User: What chemical problem does this site on the Knr4/Smi1-like domain-containing protein from Acetivibrio pose for a minibinder?

Target: MDYKEQILKLIQDYGEEDDFTGVSNSANILKVEEMLGLKLPKSYKWFIENYGHGGINGVEVYGISKADIPSCVRHTNNYRQYGLPVELVVIENCDEWLYCIDTGKMVDDECPIVRWDKNSKSTFLSFNNFYEYLYNRFNDNID

Starting binder: SMSPPEEIAVLEAMIARIEAKLAEAERQLEEAEERRKREGETPAIAFEESRNKKRIKKAKNIIRILEKWLARVQAQ

In silico complex, binder last:
Amino acid sequence: MDYKEQILKLIQDYGEEDDFTGVSNSANILKVEEMLGLKLPKSYKWFIENYGHGGINGVEVYGISKADIPSCVRHTNNYRQYGLPVELVVIENCDEWLYCIDTGKMVDDECPIVRWDKNSKSTFLSFNNFYEYLYNRFNDNID
Amino acid sequence: SMSPPEEIAVLEAMIARIEAKLAEAERQLEEAEERRKREGETPAIAFEESRNKKRIKKAKNIIRILEKWLARVQAQ
């Protein structure tokens, strides 16, 4: 299954005005990596470059918003204070848990996506990569 | 490691907390809509309507995920 093509179709079919903050350049992504002290997977960089920050159907994926501090940096730094492992990058807040990129397990420029439960501070593998994560998150709201 | 009954209790507690947030967001949306009918659309009312519609969508999606996880544990 080509998740990237399916993601593009979901955005085309269900996207609304202002769902995303918009395109960003590769220089801004390098600054994100510098601020985090981590290397990001190619698929997540693709998302930031084309969409910035946002989502469809109530899903909000962090990245580079219009704020001075990129949202993925701000939220990651916030949760590092509460025990988030330093190799995790926060990409979505689901109230009771966070979805995170596990940059400590990068293979071929891609990373698994884990959930980090806020109360137990336990980490669970959730998706094999960012494209699988994004497709499933955007598709979950469609009956 | 958590036993299935313990995991069910944790998931049920998570669902209950999100259901409370959903109900509050629904109540606040209804209040904003009633204000709009009395006062007309203003930027403040439009903001509250948009904010609460997003909170409702998010809460419903999270509940759907938790219900799937709960069903999986209960089937074991």
């Amino acid at each position: 299954m080509d998740y990237k093509e399916q993601i593009l179709k979901l955005i085309q079919d269900y996207g609304e005005e202002d769902d995303f903050t918009g395109v960003s350049n590769s220089a801004n992504i390098l600054k994100v990596e510098e601020m985090l002290g981590l290397k990001l997977p190619k698929s997540y960089k693709w998302f930031i470059e084309n969409y910035g920050h946002g989502g469809i159907n109530g899903v909000e994926v962090y990245g580079i918003s219009k704020a001075d501090i990129p949202s993925c940096v701000r939220h990651t730094n916030n949760y590092r204070q509460y025990g988030l492992p330093v190799e995790l990058v926060v990409i979505e807040n689901c109230d009771e848990w966070l979805y995170c990129i596990d940059t400590g397990k990068m293979v071929d420029d891609e990373c698994p996506i884990v959930r980090w439960d806020k109360n137990s501070k336990s980490t669970f593998l959730s998706f094999n990569n960012f494209y699988e994560y994004l497709y499933n998150r955007f598709n979950d709201n469609i009956d | 490691s958590m036993s299935p009954p313990e995991e069910i209790a944790v998931l049920e507690a998570m669902i209950a907390r999100i259901e409370a947030k959903l109900a509050e967001a629904e109540r606040q949306l209804e209040e904003a809509e009633e204000r709009r009918k009395r006062e007309g659309e203003t930027p403040a009312i439009a903001f509250e309507e948009s904010r609460n519609k997003k909170r409702i969508k998010k809460a419903k999606n999270i509940i759907r995920i938790l219900e799937k996880w709960l069903a999986r544990v209960q089937a074991q």

Advisor: The binder must cover an exposed tryptophan while satisfying the charged groups around it. On the target, Trp97 lies on a strand beside a loop carrying Asp95 and Glu96, and a nearby helix presents Arg137, Asp140 and Asn141. The binder's first helix meets that acidic loop, while its second spans the tryptophan and the target helix. All structures and outcomes here come from computation, not experiment.

User: Rate the binder mutation N61H against the starting design: is it predicted to help, hurt or be neutral?

Advisor: It hurts badly. Asn61, on the second helix, hydrogen-bonds to the target's Arg137 and Asn141. Histidine only rests against Asn141, probably because its ring cannot reproduce the amide's bonding geometry.

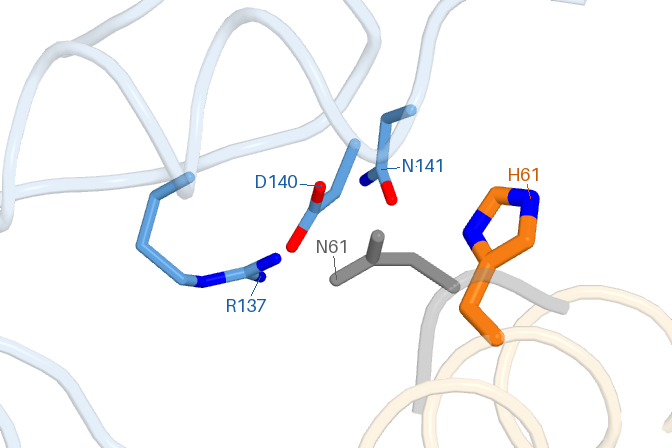
N61H near the target's Arg137, Asp140 and Asn141, with the old side chain gray, the new one orange and target residues blue. Here and below, any dashes link polar atoms that lie close in one sampled model; the text goes by what most predictions agree on, which may be fewer bonds.

User: Can you tell me whether S50K improves or worsens predicted binding?

Advisor: It improves it, and this mutant becomes the best design so far. Neither residue at this second-helix position holds a steady target contact, so contacts don't explain the gain. Extra positive charge may suit the acidic surface.

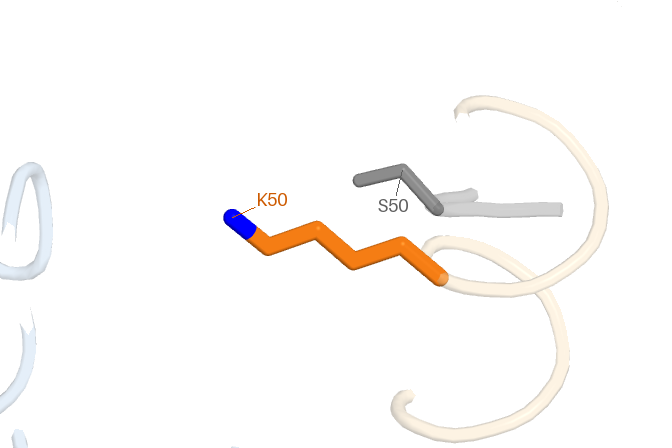
S50K, with no target residue close enough to draw.

User: Is predicted binding preserved when I62F+I65M is added to that design?

Advisor: No, it falls sharply. On the second helix, Ile62 contacts the target's Cys94, Asp95 and Trp97, whereas phenylalanine keeps only Cys94. Met65 adds Cys94 and Arg137 to isoleucine's Trp97 contact, but the binder's Lys58 loses its bonds. The pair seems to disrupt a close fit.

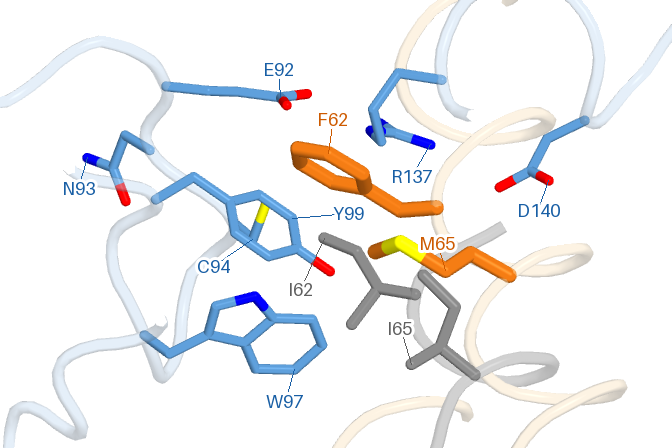
I62F+I65M near the target's Cys94, Trp97 and Arg137.

User: How does N61Y+W69Y rate in the predictions?

Advisor: It hurts badly. Tyr61 keeps the hydrogen bond to the target's Arg137 but not to Asn141. Further along the helix, Tyr69 gives up tryptophan's contact with target Trp97 and bonds to Tyr99 and Ser126. The damage echoes N61H, though either mutation could contribute.

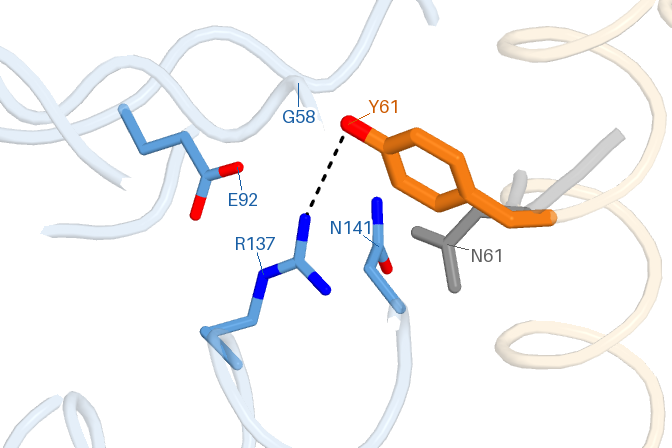
N61Y near the target's Arg137 and Asn141.

User: Should R17Y+I18F improve or worsen binding?

Advisor: It is predicted to worsen it greatly. On the first helix, Arg17's salt bridge to the target's Glu96 becomes simple packing, while Phe18 touches Asp95 and Glu96 as isoleucine does. Losing a positive charge beside this acidic loop is one plausible cause.

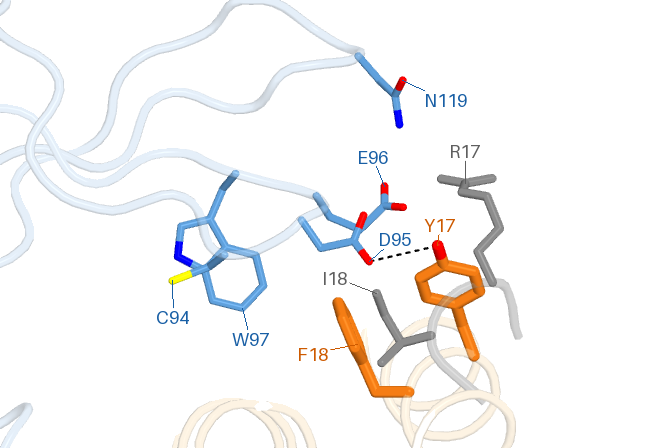
R17Y+I18F near the target's Asp95, Glu96 and Trp97.

User: Does modelled binding survive K21H+I62S?

Advisor: No, it is much reduced. His21, on the first helix, loses lysine's salt bridge to the target's Asp95. Ser62 retains only Trp97 of isoleucine's three partners, and is probably too small and polar to fill that space.

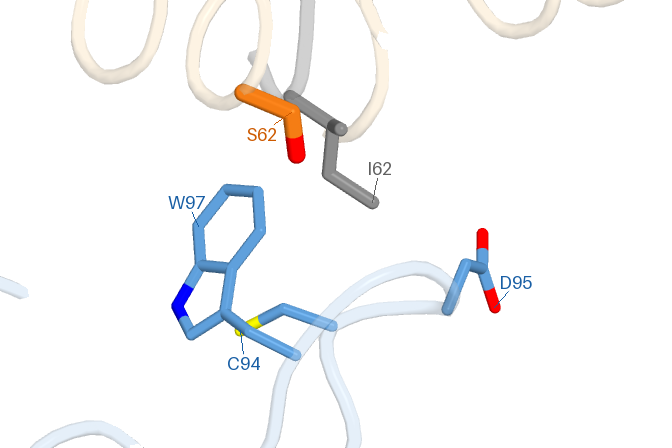
I62S near the target's Cys94, Asp95 and Trp97.

User: Is M14I+K58S expected to help, hurt or be neutral?

Advisor: It hurts badly. Position 14, on the first helix, touches the target's Glu96 either way. Lys58, on the second, bonds to the target's Asn93 backbone and pairs with Asp95, while serine merely grazes Gly58. That lost anchor is the likelier cause.

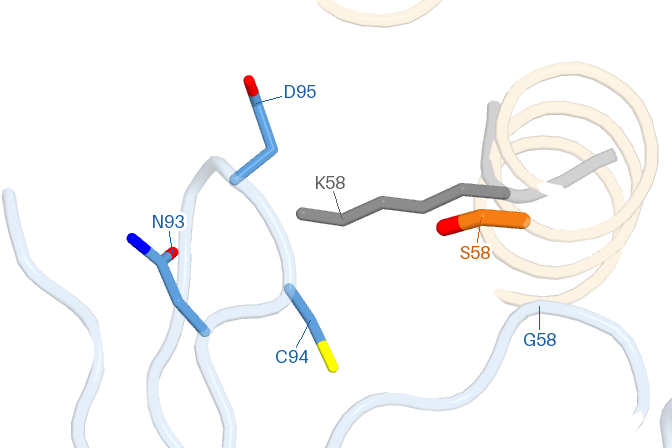
K58S near the target's Gly58, Asn93 and Asp95.

User: Does N61E+I62Y improve or worsen the prediction?

Advisor: Neither; it looks neutral. Glu61 forms a salt bridge with the target's Arg137 and keeps the Asn141 hydrogen bond, while Tyr62 retains all of isoleucine's partners. However, the binder shifts, gaining contacts near its N-terminus and losing Lys58's backbone bond, so neither mutation is shown to be harmless alone.

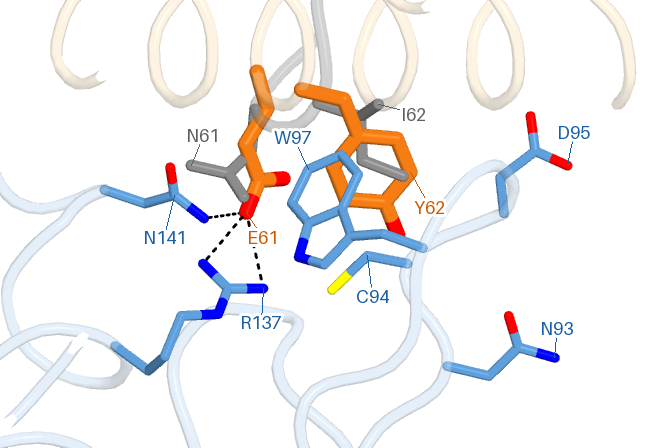
N61E+I62Y near the target's Cys94, Asp95, Trp97, Arg137 and Asn141.

User: Is computed binding preserved with K21H+K57I?

Advisor: Yes, essentially. His21 again loses the salt bridge to the target's Asp95. On the second helix, Lys57 packs against the target's Asn57, which isoleucine only brushes. Both contacts seem dispensable, pointing to serine as the main problem in K21H+I62S.

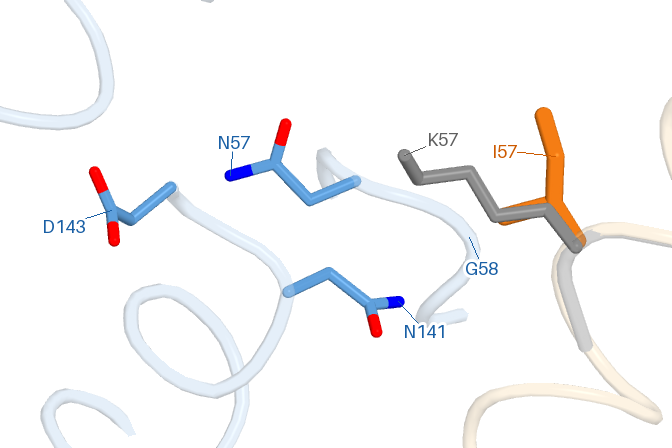
K57I near the target's Asn57, Gly58 and Asn141.

User: What rating do the predictions give K54R+W69Q?

Advisor: It helps, making this the best design so far. Lys54, on the second helix, has no steady partner, but arginine's broad charged tip reaches the target's Asp19. Gln69 trades tryptophan's packing against target Trp97 and Arg115 for a hydrogen bond to Arg115. The binder's Lys50 also gains a bond to the target's Glu17 backbone. Neither mutation can take sole credit.

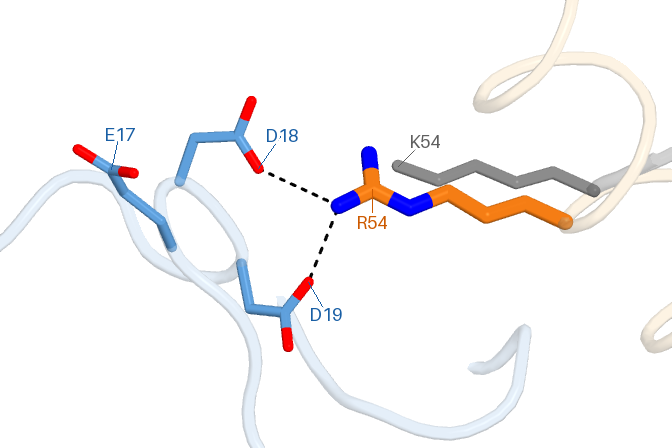
K54R near the target's Glu17, Asp18 and Asp19.

User: Building on that, does R64K improve or worsen predicted binding?

Advisor: Neither. Arg64, on the second helix, hydrogen-bonds to the backbone of the target's Asp140, and lysine forms a salt bridge with that residue instead. The interactions appear interchangeable.

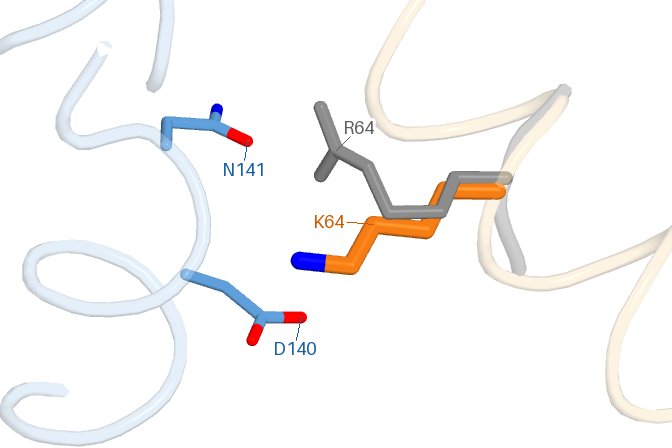
R64K near the target's Asp140 and Asn141.

User: Is binding expected to hold with K68R?

Advisor: Yes, about unchanged. Lys68, a helical turn further on, has no steady contact, while arginine pairs with the target's Asp140. Surface salt bridges compete with water, which may explain why this adds nothing.

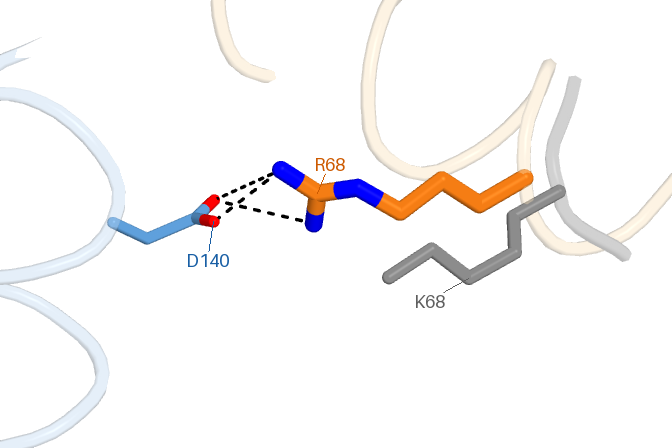
K68R near the target's Asp140.

User: Rate M14Q+Q69W for predicted binding.

Advisor: Neutral. Gln14 contacts the target's Glu96 as methionine does. Trp69 swaps the hydrogen bond to target Arg115 for packing against Arg115 and Trp97, apparently an even trade.

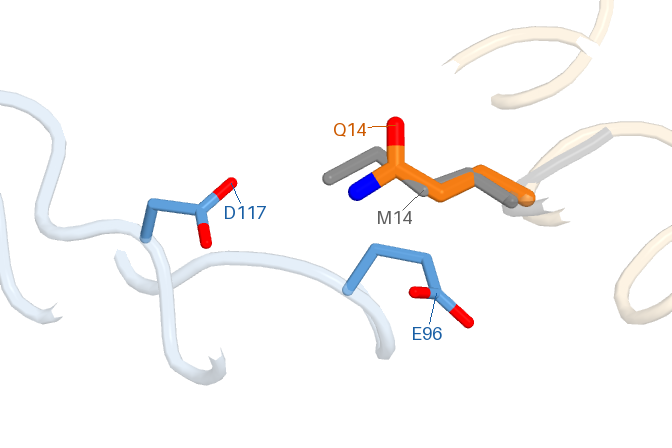
M14Q near the target's Glu96 and Asp117.

User: Is the prediction better or worse with R54K+N61K?

Advisor: Far worse. In the best design so far, Arg54 pairs with the target's Asp19, and Asn61 bonds to Arg137 and Asp140. The mutant has no reliable placement, so its contacts are unknown. Earlier designs manage with Lys54, which casts suspicion on Lys61, possibly repelled by Arg137.

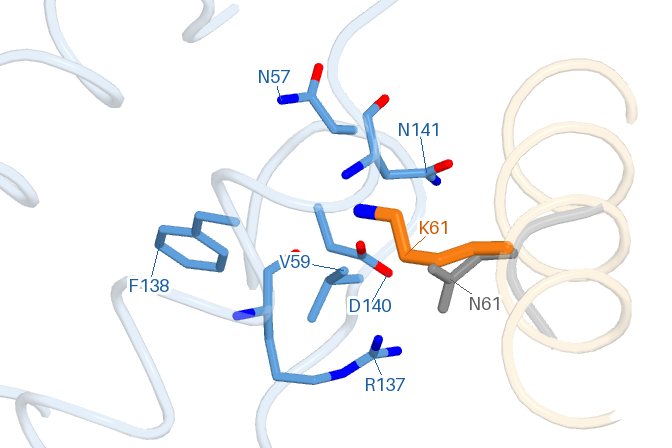
N61K, laid onto the earlier design's pose, near the target's Arg137, Asp140 and Asn141.

User: Does K57D preserve modelled binding?

Advisor: No, it is reduced. Aspartate loses lysine's packing against the target's Asn57 and only skims Gly58 and Asn141. The binder's Lys50 also loses its backbone bond. Since isoleucine is tolerated here alongside K21H, negative charge facing an acidic target is the likely problem.

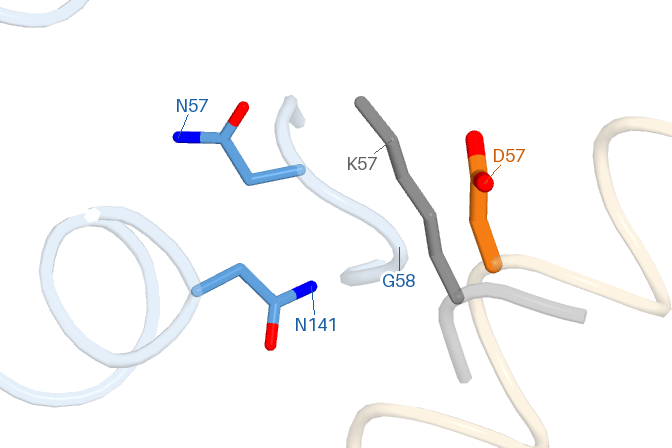
K57D near the target's Asn57, Gly58 and Asn141.

User: Would I18Q+Q69W help, hurt or be neutral?

Advisor: It is predicted to be neutral. Gln18 replaces isoleucine's packing against the target's Asp95 and Glu96 with a hydrogen bond to Asp95, which suits that polar loop. Trp69 again lies against target Trp97 and Arg115.

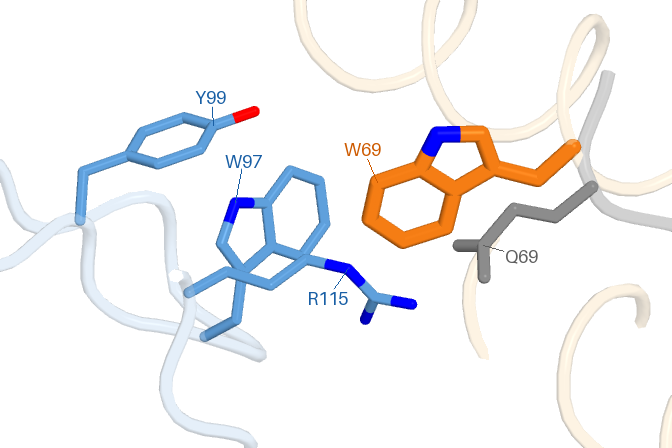
Q69W near the target's Trp97, Tyr99 and Arg115.

User: Can you tell me whether K21I+R64K strengthens or weakens computed binding?

Advisor: Neither. Ile21 gives up the salt bridge to the target's Asp95 and hardly reaches it. Lys64 keeps the backbone bond to target Asp140 and adds a salt bridge. Again, the charge at 21 seems optional.

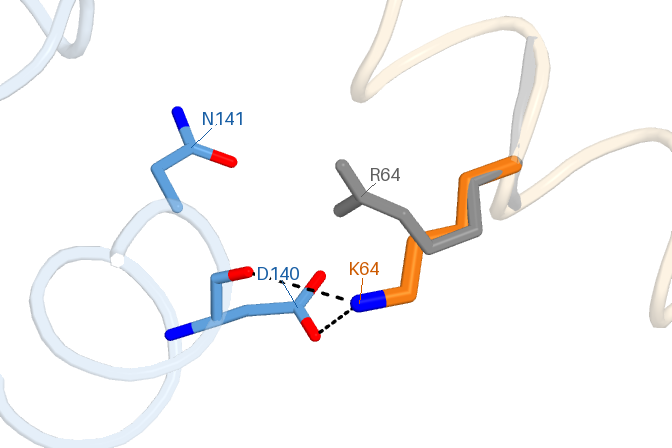
R64K near the target's Asp140 and Asn141.

User: Is predicted binding preserved with K68R+Q69W?

Advisor: Yes, essentially. Arg68 gains its salt bridge to the target's Asp140, and Trp69 exchanges the Arg115 hydrogen bond for packing against Trp97 and Arg115. Restoring tryptophan is repeatedly neutral, suggesting that arginine drives the K54R+W69Q gain, though no mutant isolates it.

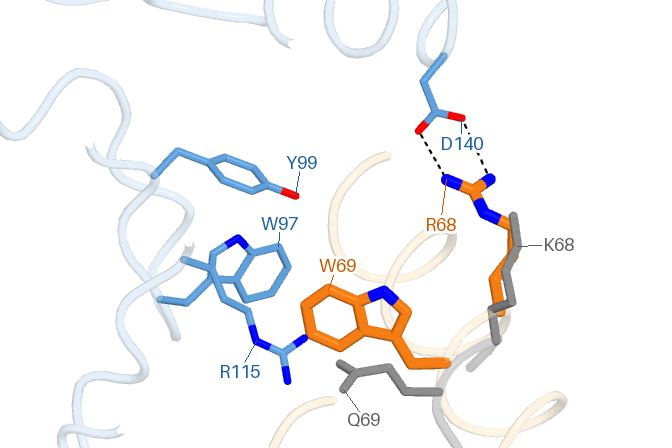
K68R+Q69W near the target's Trp97, Tyr99, Arg115 and Asp140.

User: Which design is best overall, and what does this target want?

Advisor: The best carries S50K+K54R+W69Q. It has a confidently modelled interface and is predicted to bind better than the starting design.

Final binder: SMSPPEEIAVLEAMIARIEAKLAEAERQLEEAEERRKREGETPAIAFEEKRNKRRIKKAKNIIRILEKQLARVQAQ

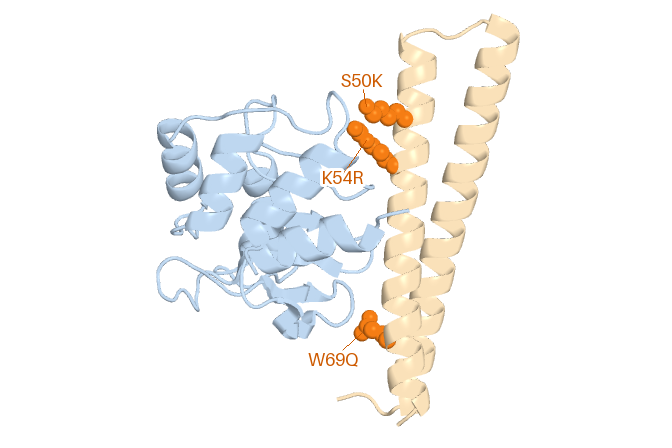
The final complex, with the target pale blue, the binder pale orange and side chains that differ from the start as orange spheres.

The predictions favor a nonpolar center, with the binder's Ile62, Ile65 and Leu66 covering the target's Trp97. Beside it, position 61 seems to need a hydrogen-bond acceptor that fits the target's Arg137 and its neighbors: asparagine, or perhaps glutamate.

They also favor positive side chains facing the acidic loops: binder Lys58 at target Asn93 and Asp95, Arg17 at Glu96, and Lys50 and Arg54 at Glu17 and Asp19. Binder positions 14, 18, 21, 64, 68 and 69 accept some substitutions, and extra salt bridges to target Asp140 bring no predicted gain.

The clearest things to avoid are histidine at 61 and aspartate at 57. Paired mutations also argue, less directly, against tyrosine or lysine at 61, serine at 58 or 62, and the combinations I62F+I65M and R17Y+I18F.